Scientist: The target is a peptidyl-prolyl cis-trans isomerase, and the binder is a nanobody, numbered sequentially along its chain.

Target: MSNELQVVDIQPGNGKEVVKGALITTQYNGFLEDGTKFDSSYDRGRPFQCVIGTGRVIKGWDQGLMGMKVGGKRKLFVPAHLAYGDRQIGAHIKPNSNLIFEIELLEVLTRDD

Starting nanobody: QVQLVESGGGLVQAGGSLRLSCAASGFNFSNPVFNWFRRAPGKEREFVAAIDWNGGSTFYTDSVQGRFTISRDHAKNTVSLQMNSLRPEDTAVYYCAALPLLESLDFEYWGQGTRVTVSA

Structure prediction before any mutation:
Amino acid sequence: MSNELQVVDIQPGNGKEVVKGALITTQYNGFLEDGTKFDSSYDRGRPFQCVIGTGRVIKGWDQGLMGMKVGGKRKLFVPAHLAYGDRQIGAHIKPNSNLIFEIELLEVLTRDD
Amino acid sequence: QVQLVESGGGLVQAGGSLRLSCAASGFNFSNPVFNWFRRAPGKEREFVAAIDWNGGSTFYTDSVQGRFTISRDHAKNTVSLQMNSLRPEDTAVYYCAALPLLESLDFEYWGQGTRVTVSA
Repeated sequence: MSNELQVVDIQPGNGKEVVKGALITTQYNGFLEDGTKFDSSYDRGRPFQCVIGTGRVIKGWDQGLMGMKVGGKRKLFVPAHLAYGDRQIGAHIKPNSNLIFEIELLEVLTRDD
Repeated sequence: QVQLVESGGGLVQAGGSLRLSCAASGFNFSNPVFNWFRRAPGKEREFVAAIDWNGGSTFYTDSVQGRFTISRDHAKNTVSLQMNSLRPEDTAVYYCAALPLLESLDFEYWGQGTRVTVSA
């Protein structure tokens, strides 16, 4: 069992880079370690948008998506302490669950400098 | 602003049934995950039941499996907990909680609770 966030770029992006405080738009699939899909923006029928790096999403996302570029695809292994810890979340995420995310970055919006 | 209001608690004899309801409003997210928790006197809050954003998957703590049923009505924006074959150890304040999946636990929302008392 890994106790560390693992970040693997499946496909490098070539567009705008994720930085702290950016509004990002993603597509994702979320899995338990046994392969059970617990969530998917594709199944929900719309992309997921969030402000990144500021504590608005689970720590594994805030840490693991930093530096990703638009057009990229990234796989995250998120240990429970960077996700939901010892909480039960919905039907599938049991206490101390490690999570796996496959994430495609569609858009990054930042303040113009 | 998100609000959760539990109702349906009360006093019931062992073996009886109650249906709890949780009215949810003010969501800025379309697909919250809902949990029921309970806190018995002098004990820590414990998980009871959960239902996924689309109502397709449910999960129960072992002590209520087969007796409790969680359900979601998207049209009425409510979550219910049907509690059958109640036992004195089910006595607790029951809480409804809602979370947007992926968002920080700092954005978890809780109701005020509804009291259930099961007499022997």

Where is the site?

Colleague: It spans a hydrophobic pocket lined by target Y28, F48, W61 and F101, a rim carrying R44, R46 and R56, and the loop from R87 to K94. All structures and binding effects here are computed predictions, not measurements.

Scientist: As a first step, is binding lower or higher after N31E, N35Q, D52I and F59H?

Colleague: Far lower, in the prediction. Binder N31, N35 and D52 make hydrogen bonds, and F59 lies against target Q88, A91 and K94. The variant cannot be placed reliably, and no single edit can be blamed.

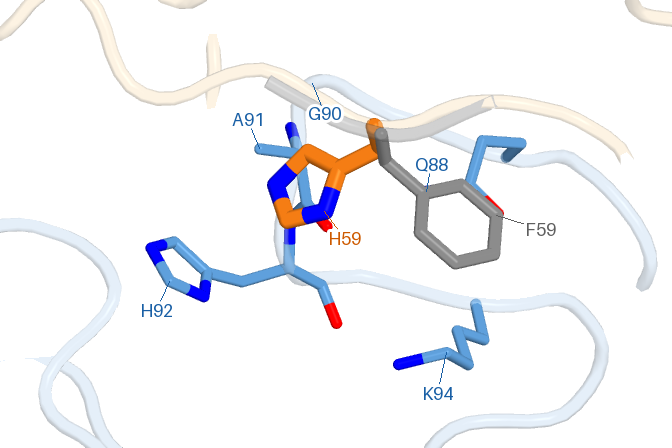
F59H overlaid on the earlier pose near target Q88, A91 and K94, with the old side chain gray, the new orange and target residues blue. Throughout, dashed lines are the polar contacts of just the one model drawn; the text counts only contacts that most of the models share.

Scientist: Would the nanobody bind better or worse after L99F?

Colleague: Neither, it is predicted to be similar. The larger CDR3 side chain rests on target I89, which leucine only grazes, but brings no evident benefit. We keep leucine.

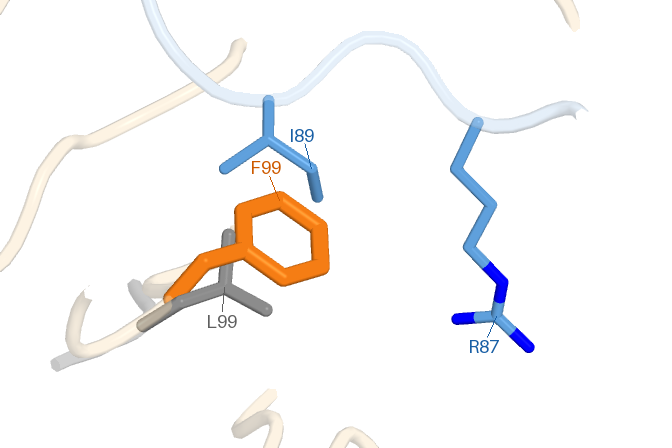
L99F beside target R87 and I89.

Scientist: Does the variant with S57R and T58I bind more tightly or more loosely than the start?

Colleague: More loosely, as modelled. In CDR2, S57 hydrogen-bonds to target H92, while T58 hardly reaches the target. Arginine may be too long there, but the new pose is uncertain.

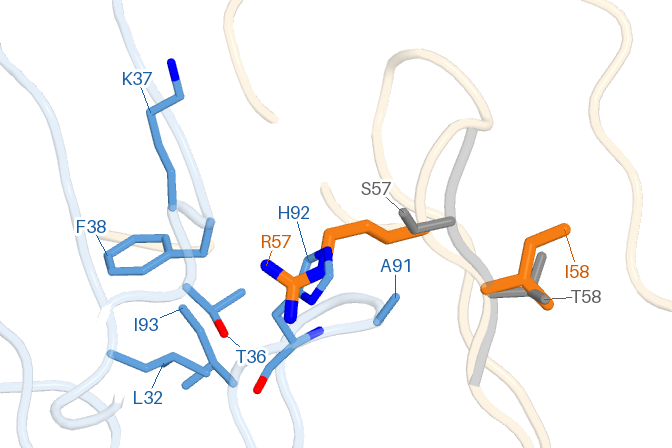
S57R and T58I overlaid on the earlier pose near target A91 and H92.

Scientist: Would L102E make binding weaker or stronger?

Colleague: Much weaker, the prediction says. Binder L102 sits in the aromatic pocket. No dependable pose emerges with glutamate, plausibly because burying a charge there is costly.

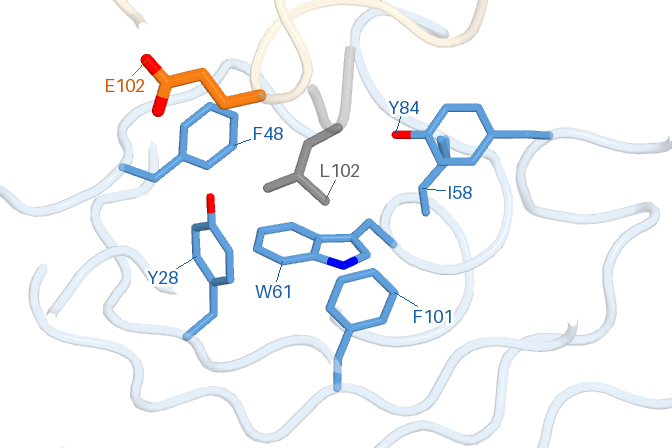
L102E overlaid on the earlier pose among target Y28, F48, W61 and F101.

Scientist: Would swapping in F107Y improve our hit?

Colleague: No, it is predicted to be a lateral change. Tyrosine keeps the packing against target R56 and adds a hydrogen bond, which may only replace one to water. The start remains the best design so far.

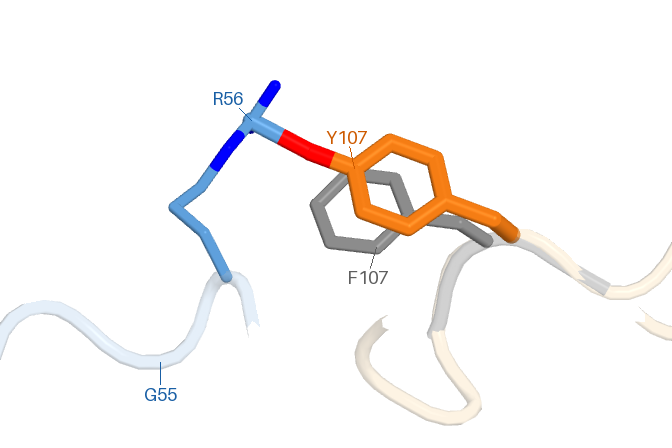
F107Y beside target G55 and R56.

Scientist: Is binding lower or higher after W53K and F107E?

Colleague: Predicted lower, with no clear pose. Binder W53 lies against target D43 and R44, and binder F107 against target R56. The new charges could find partners there, but perhaps cannot replace the rings' broad packing surfaces.

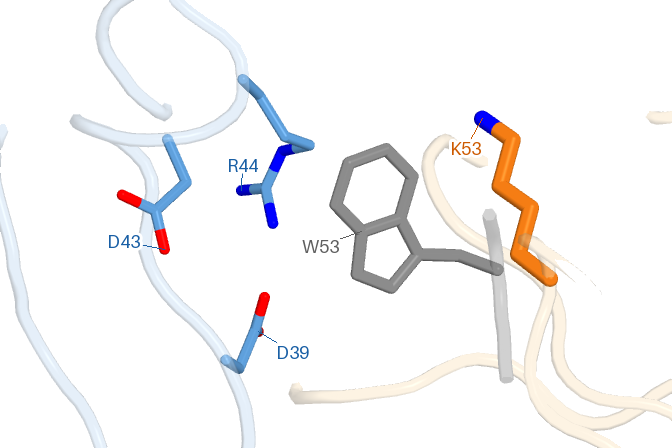
W53K near target D39, D43 and R44.

Scientist: Would it bind better or worse after S30D, D52N, E103L and F107L?

Colleague: Far better, as computed, making this the best design so far. Binder D30 turns a hydrogen bond with target R46 into a salt bridge, and L107 still meets target R56. Binder N52 loses the bond to target H92, while position 103 remains marginal. Acid suits the arginine-rich rim, but this step isolates no edit.

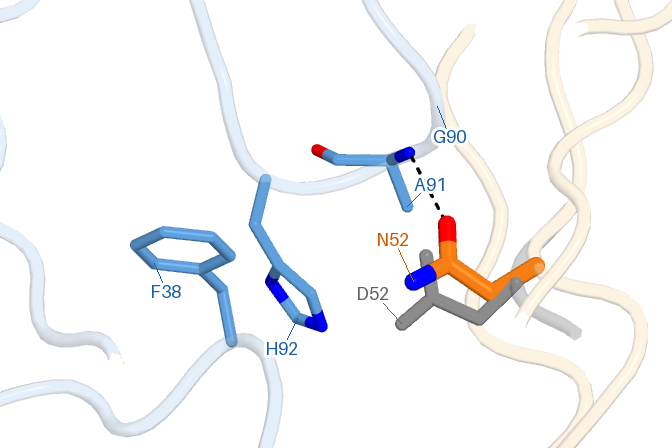
D52N beside target A91 and H92.

Scientist: With N52K and T58W, does it bind more tightly or more loosely than that design?

Colleague: Far more loosely, by prediction. Binder N52 hydrogen-bonds to the backbone of target A91, which T58 only brushes. Two bulky replacements may crowd this loop, though their placement is unresolved.

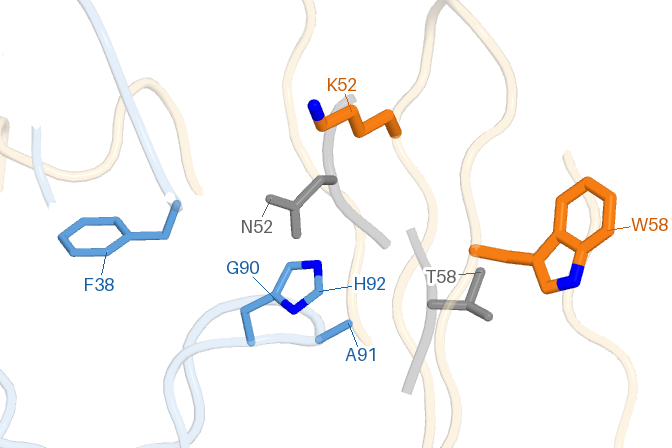
N52K and T58W near target G90, A91 and H92.

Scientist: Would N31H, A50Q, F59Q and S104D together make binding weaker or stronger?

Colleague: Much weaker is the expectation, with no trustworthy pose. Beforehand, binder N31 bonds to target D39, A50 and F59 cover the loop around target G90, and S104 pairs backbones with target R56. Any of these could be disrupted.

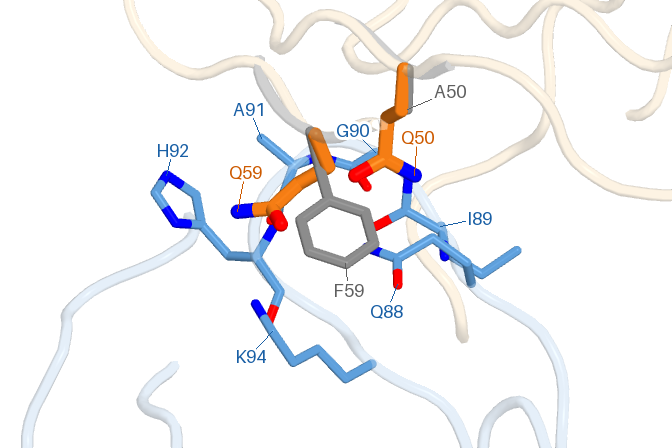
F59Q and A50Q overlaid on the earlier pose near target Q88, G90 and K94.

Scientist: Would N52D with L103R improve our hit?

Colleague: Yes, a predicted improvement, and both carry forward. Binder D52 regains its hydrogen bond to target H92 and its packing against A91. Where leucine made little contact, R103 leans on target F48 and bonds through its backbone to Y84. Either edit could be responsible.

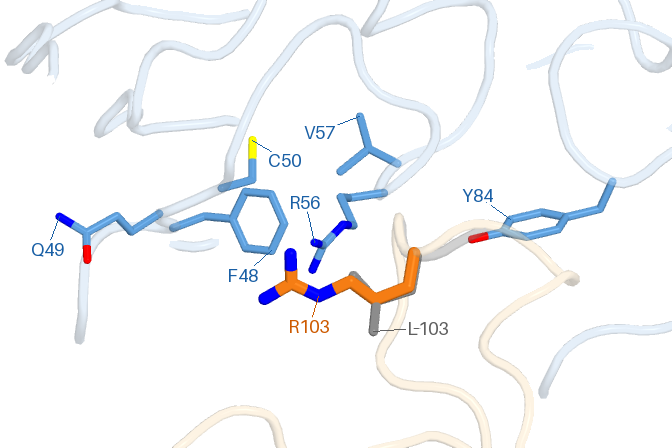
L103R near target F48, R56 and Y84.

Scientist: Is binding lower or higher after F29D, D52G, S57M and L102I?

Colleague: Far lower, as modelled. These alter the packing against target R46, both hydrogen-bond partners of target H92, and the side chain in the pocket. Without a reliable pose or separate variants, isoleucine's own effect is unknown.

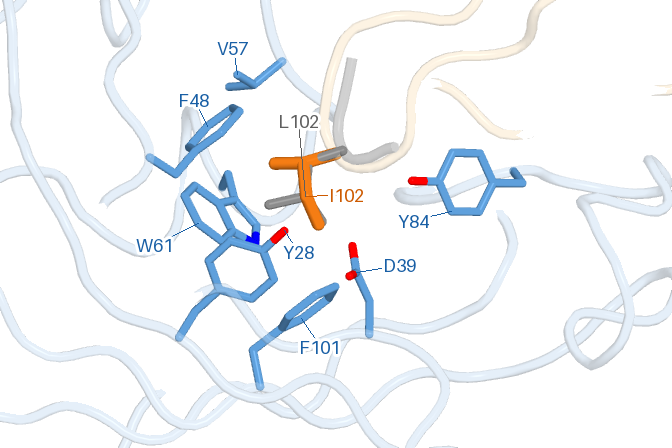
L102I among target Y28, F48, W61 and F101.

Scientist: Would it bind better or worse after L102V alone?

Colleague: Better, the prediction says, so this becomes the best design so far. Valine keeps contact with target Y28, W61 and F101, trades F48 for I58, and loses a backbone bond to Y84. Binder L101 gains packing against target Y84 and I93, and binder S104 against target V57. The shorter side chain may let CDR3 settle more snugly.

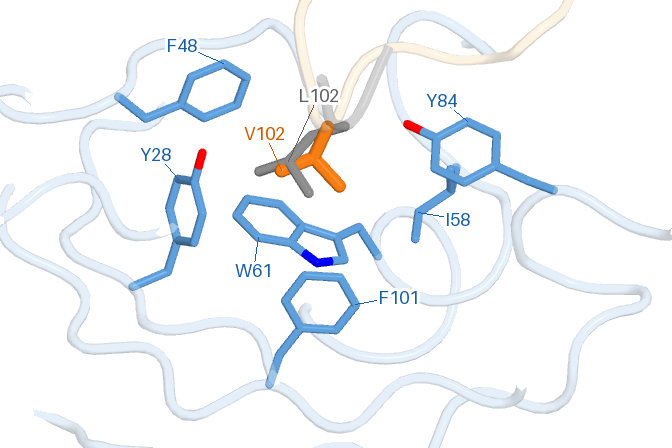
L102V among target Y28, I58, W61 and F101.

Scientist: Does adding F29N and S57T make it bind more tightly or more loosely?

Colleague: Neither; it is expected to bind about as well, and we keep neither edit. Binder N29 still touches target R46, and T57 touches target H92 and now A91. Both positions lose a hydrogen bond, suggesting those bonds are dispensable.

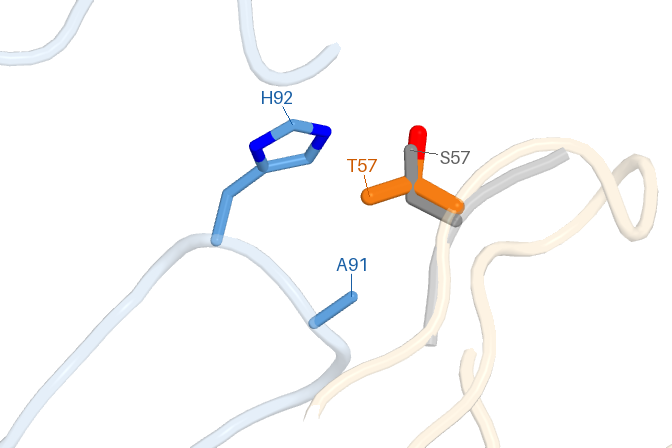
S57T beside target A91 and H92.

Scientist: Would the A50V variant be weaker or stronger than the best design so far?

Colleague: Much weaker, as computed. Valine still meets target G90, but binder V33 loses target I89, and CDR1 contacts with target R44 and R46 drop away. Probably the extra methyl groups lack room and shift the binder.

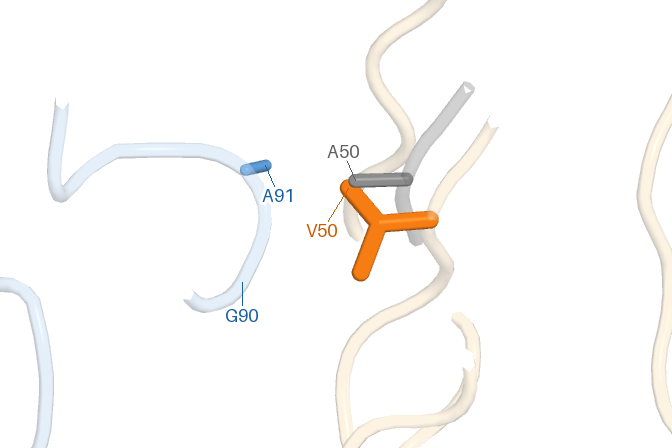
A50V beside target G90 and A91.

Scientist: Would swapping in L107I improve our hit?

Colleague: No, a large predicted setback. Leucine rests against target R56, whereas isoleucine finds no lasting contact, and binder N35 loses its bonds to the backbone of target Q88 and G90. Since phenylalanine and tyrosine also reach R56, branching next to the backbone may be the problem.

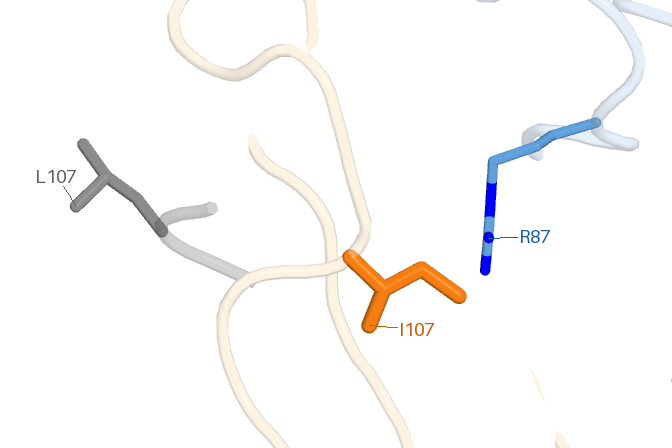
L107I near target R87, with the old binder overlaid on the new pose.

Scientist: Is binding lower or higher after L101K and R103W?

Colleague: Predicted lower. Binder K101 gains a hydrogen bond to the backbone of target F38 but gives up leucine's packing against F38, Y84 and I93. Binder W103 keeps arginine's contacts, so I suspect the lysine, although this step cannot separate them.

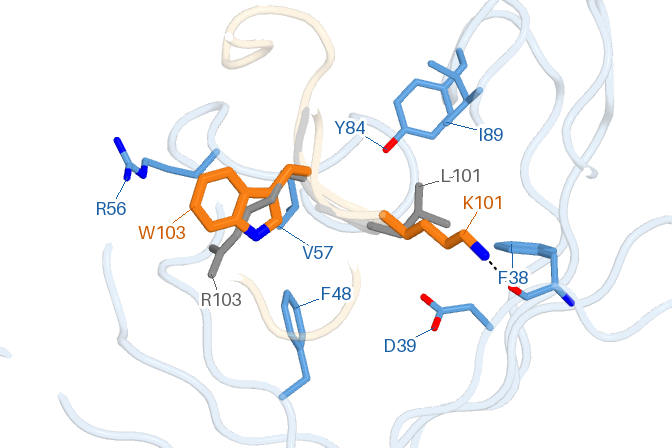
L101K and R103W near target F38, D39, F48 and Y84.

Scientist: Would it bind better or worse after N31F, N35W, W53Y and S104L?

Colleague: Far worse, by prediction, and no convincing pose remains. Binder N31, N35 and S104 are small hydrogen-bonding residues, so bulky replacements may not fit. Tyrosine also offers less surface than W53 to target D43 and R44.

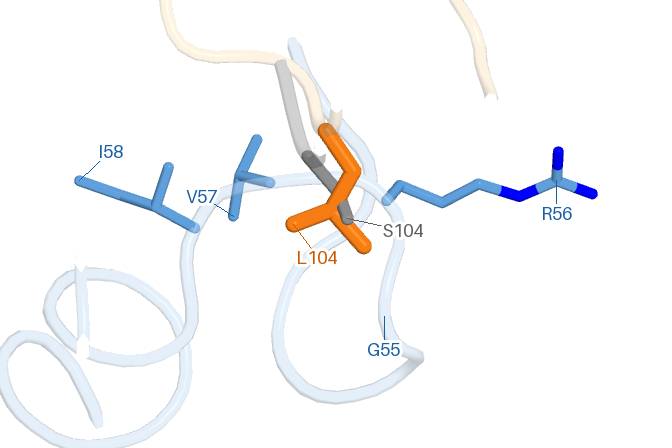
S104L near target G55, R56, V57 and I58.

Scientist: Which design ranks highest overall?

Colleague: The one carrying S30D, L102V, E103R and F107L, which is predicted to bind far better than the start.

Its sequence: QVQLVESGGGLVQAGGSLRLSCAASGFNFDNPVFNWFRRAPGKEREFVAAIDWNGGSTFYTDSVQGRFTISRDHAKNTVSLQMNSLRPEDTAVYYCAALPLVRSLDLEYWGQGTRVTVSA

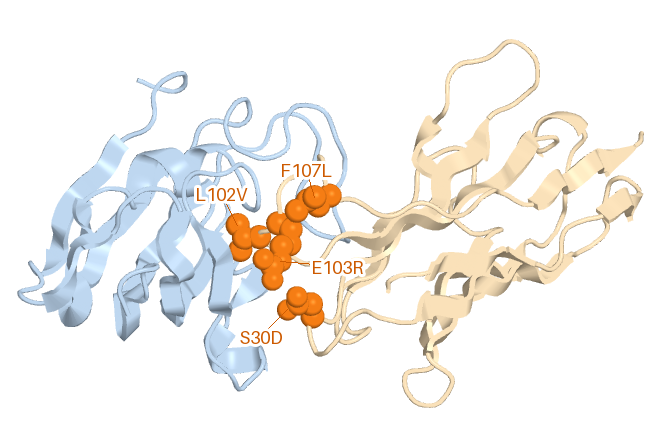
The final complex, with the target pale blue, the binder pale orange and side chains that differ from the start as orange spheres.

Scientist: What does this target want from a binder?

Colleague: The predictions favor a compact hydrophobic side chain at binder position 102 in the aromatic pocket, with valine ahead of leucine. Around it, they favor leucine at 101 against target F38, Y84 and I93, and leucine at 107 against target R56, where aromatic rings also fit. Binder R103 and S104 add backbone hydrogen bonds.

Along the target loop from Q88 to K94, they favor alanine at binder position 50, with short polar residues at 35, 52 and 57. The top design also has aromatics at 53 and 59 and an acid at 30, although D30's salt bridge is absent from the final interface. Of these preferences, only those at 50, 102 and 107 rest on single edits. Binder E108 forms a salt bridge with target R87 but is never varied.

The predictions argue against an acid in the pocket, extra bulk at 50 and isoleucine at 107, and less directly against large replacements for the small polar residues. An added contact alone, as with F99 or Y107, need not improve predicted binding.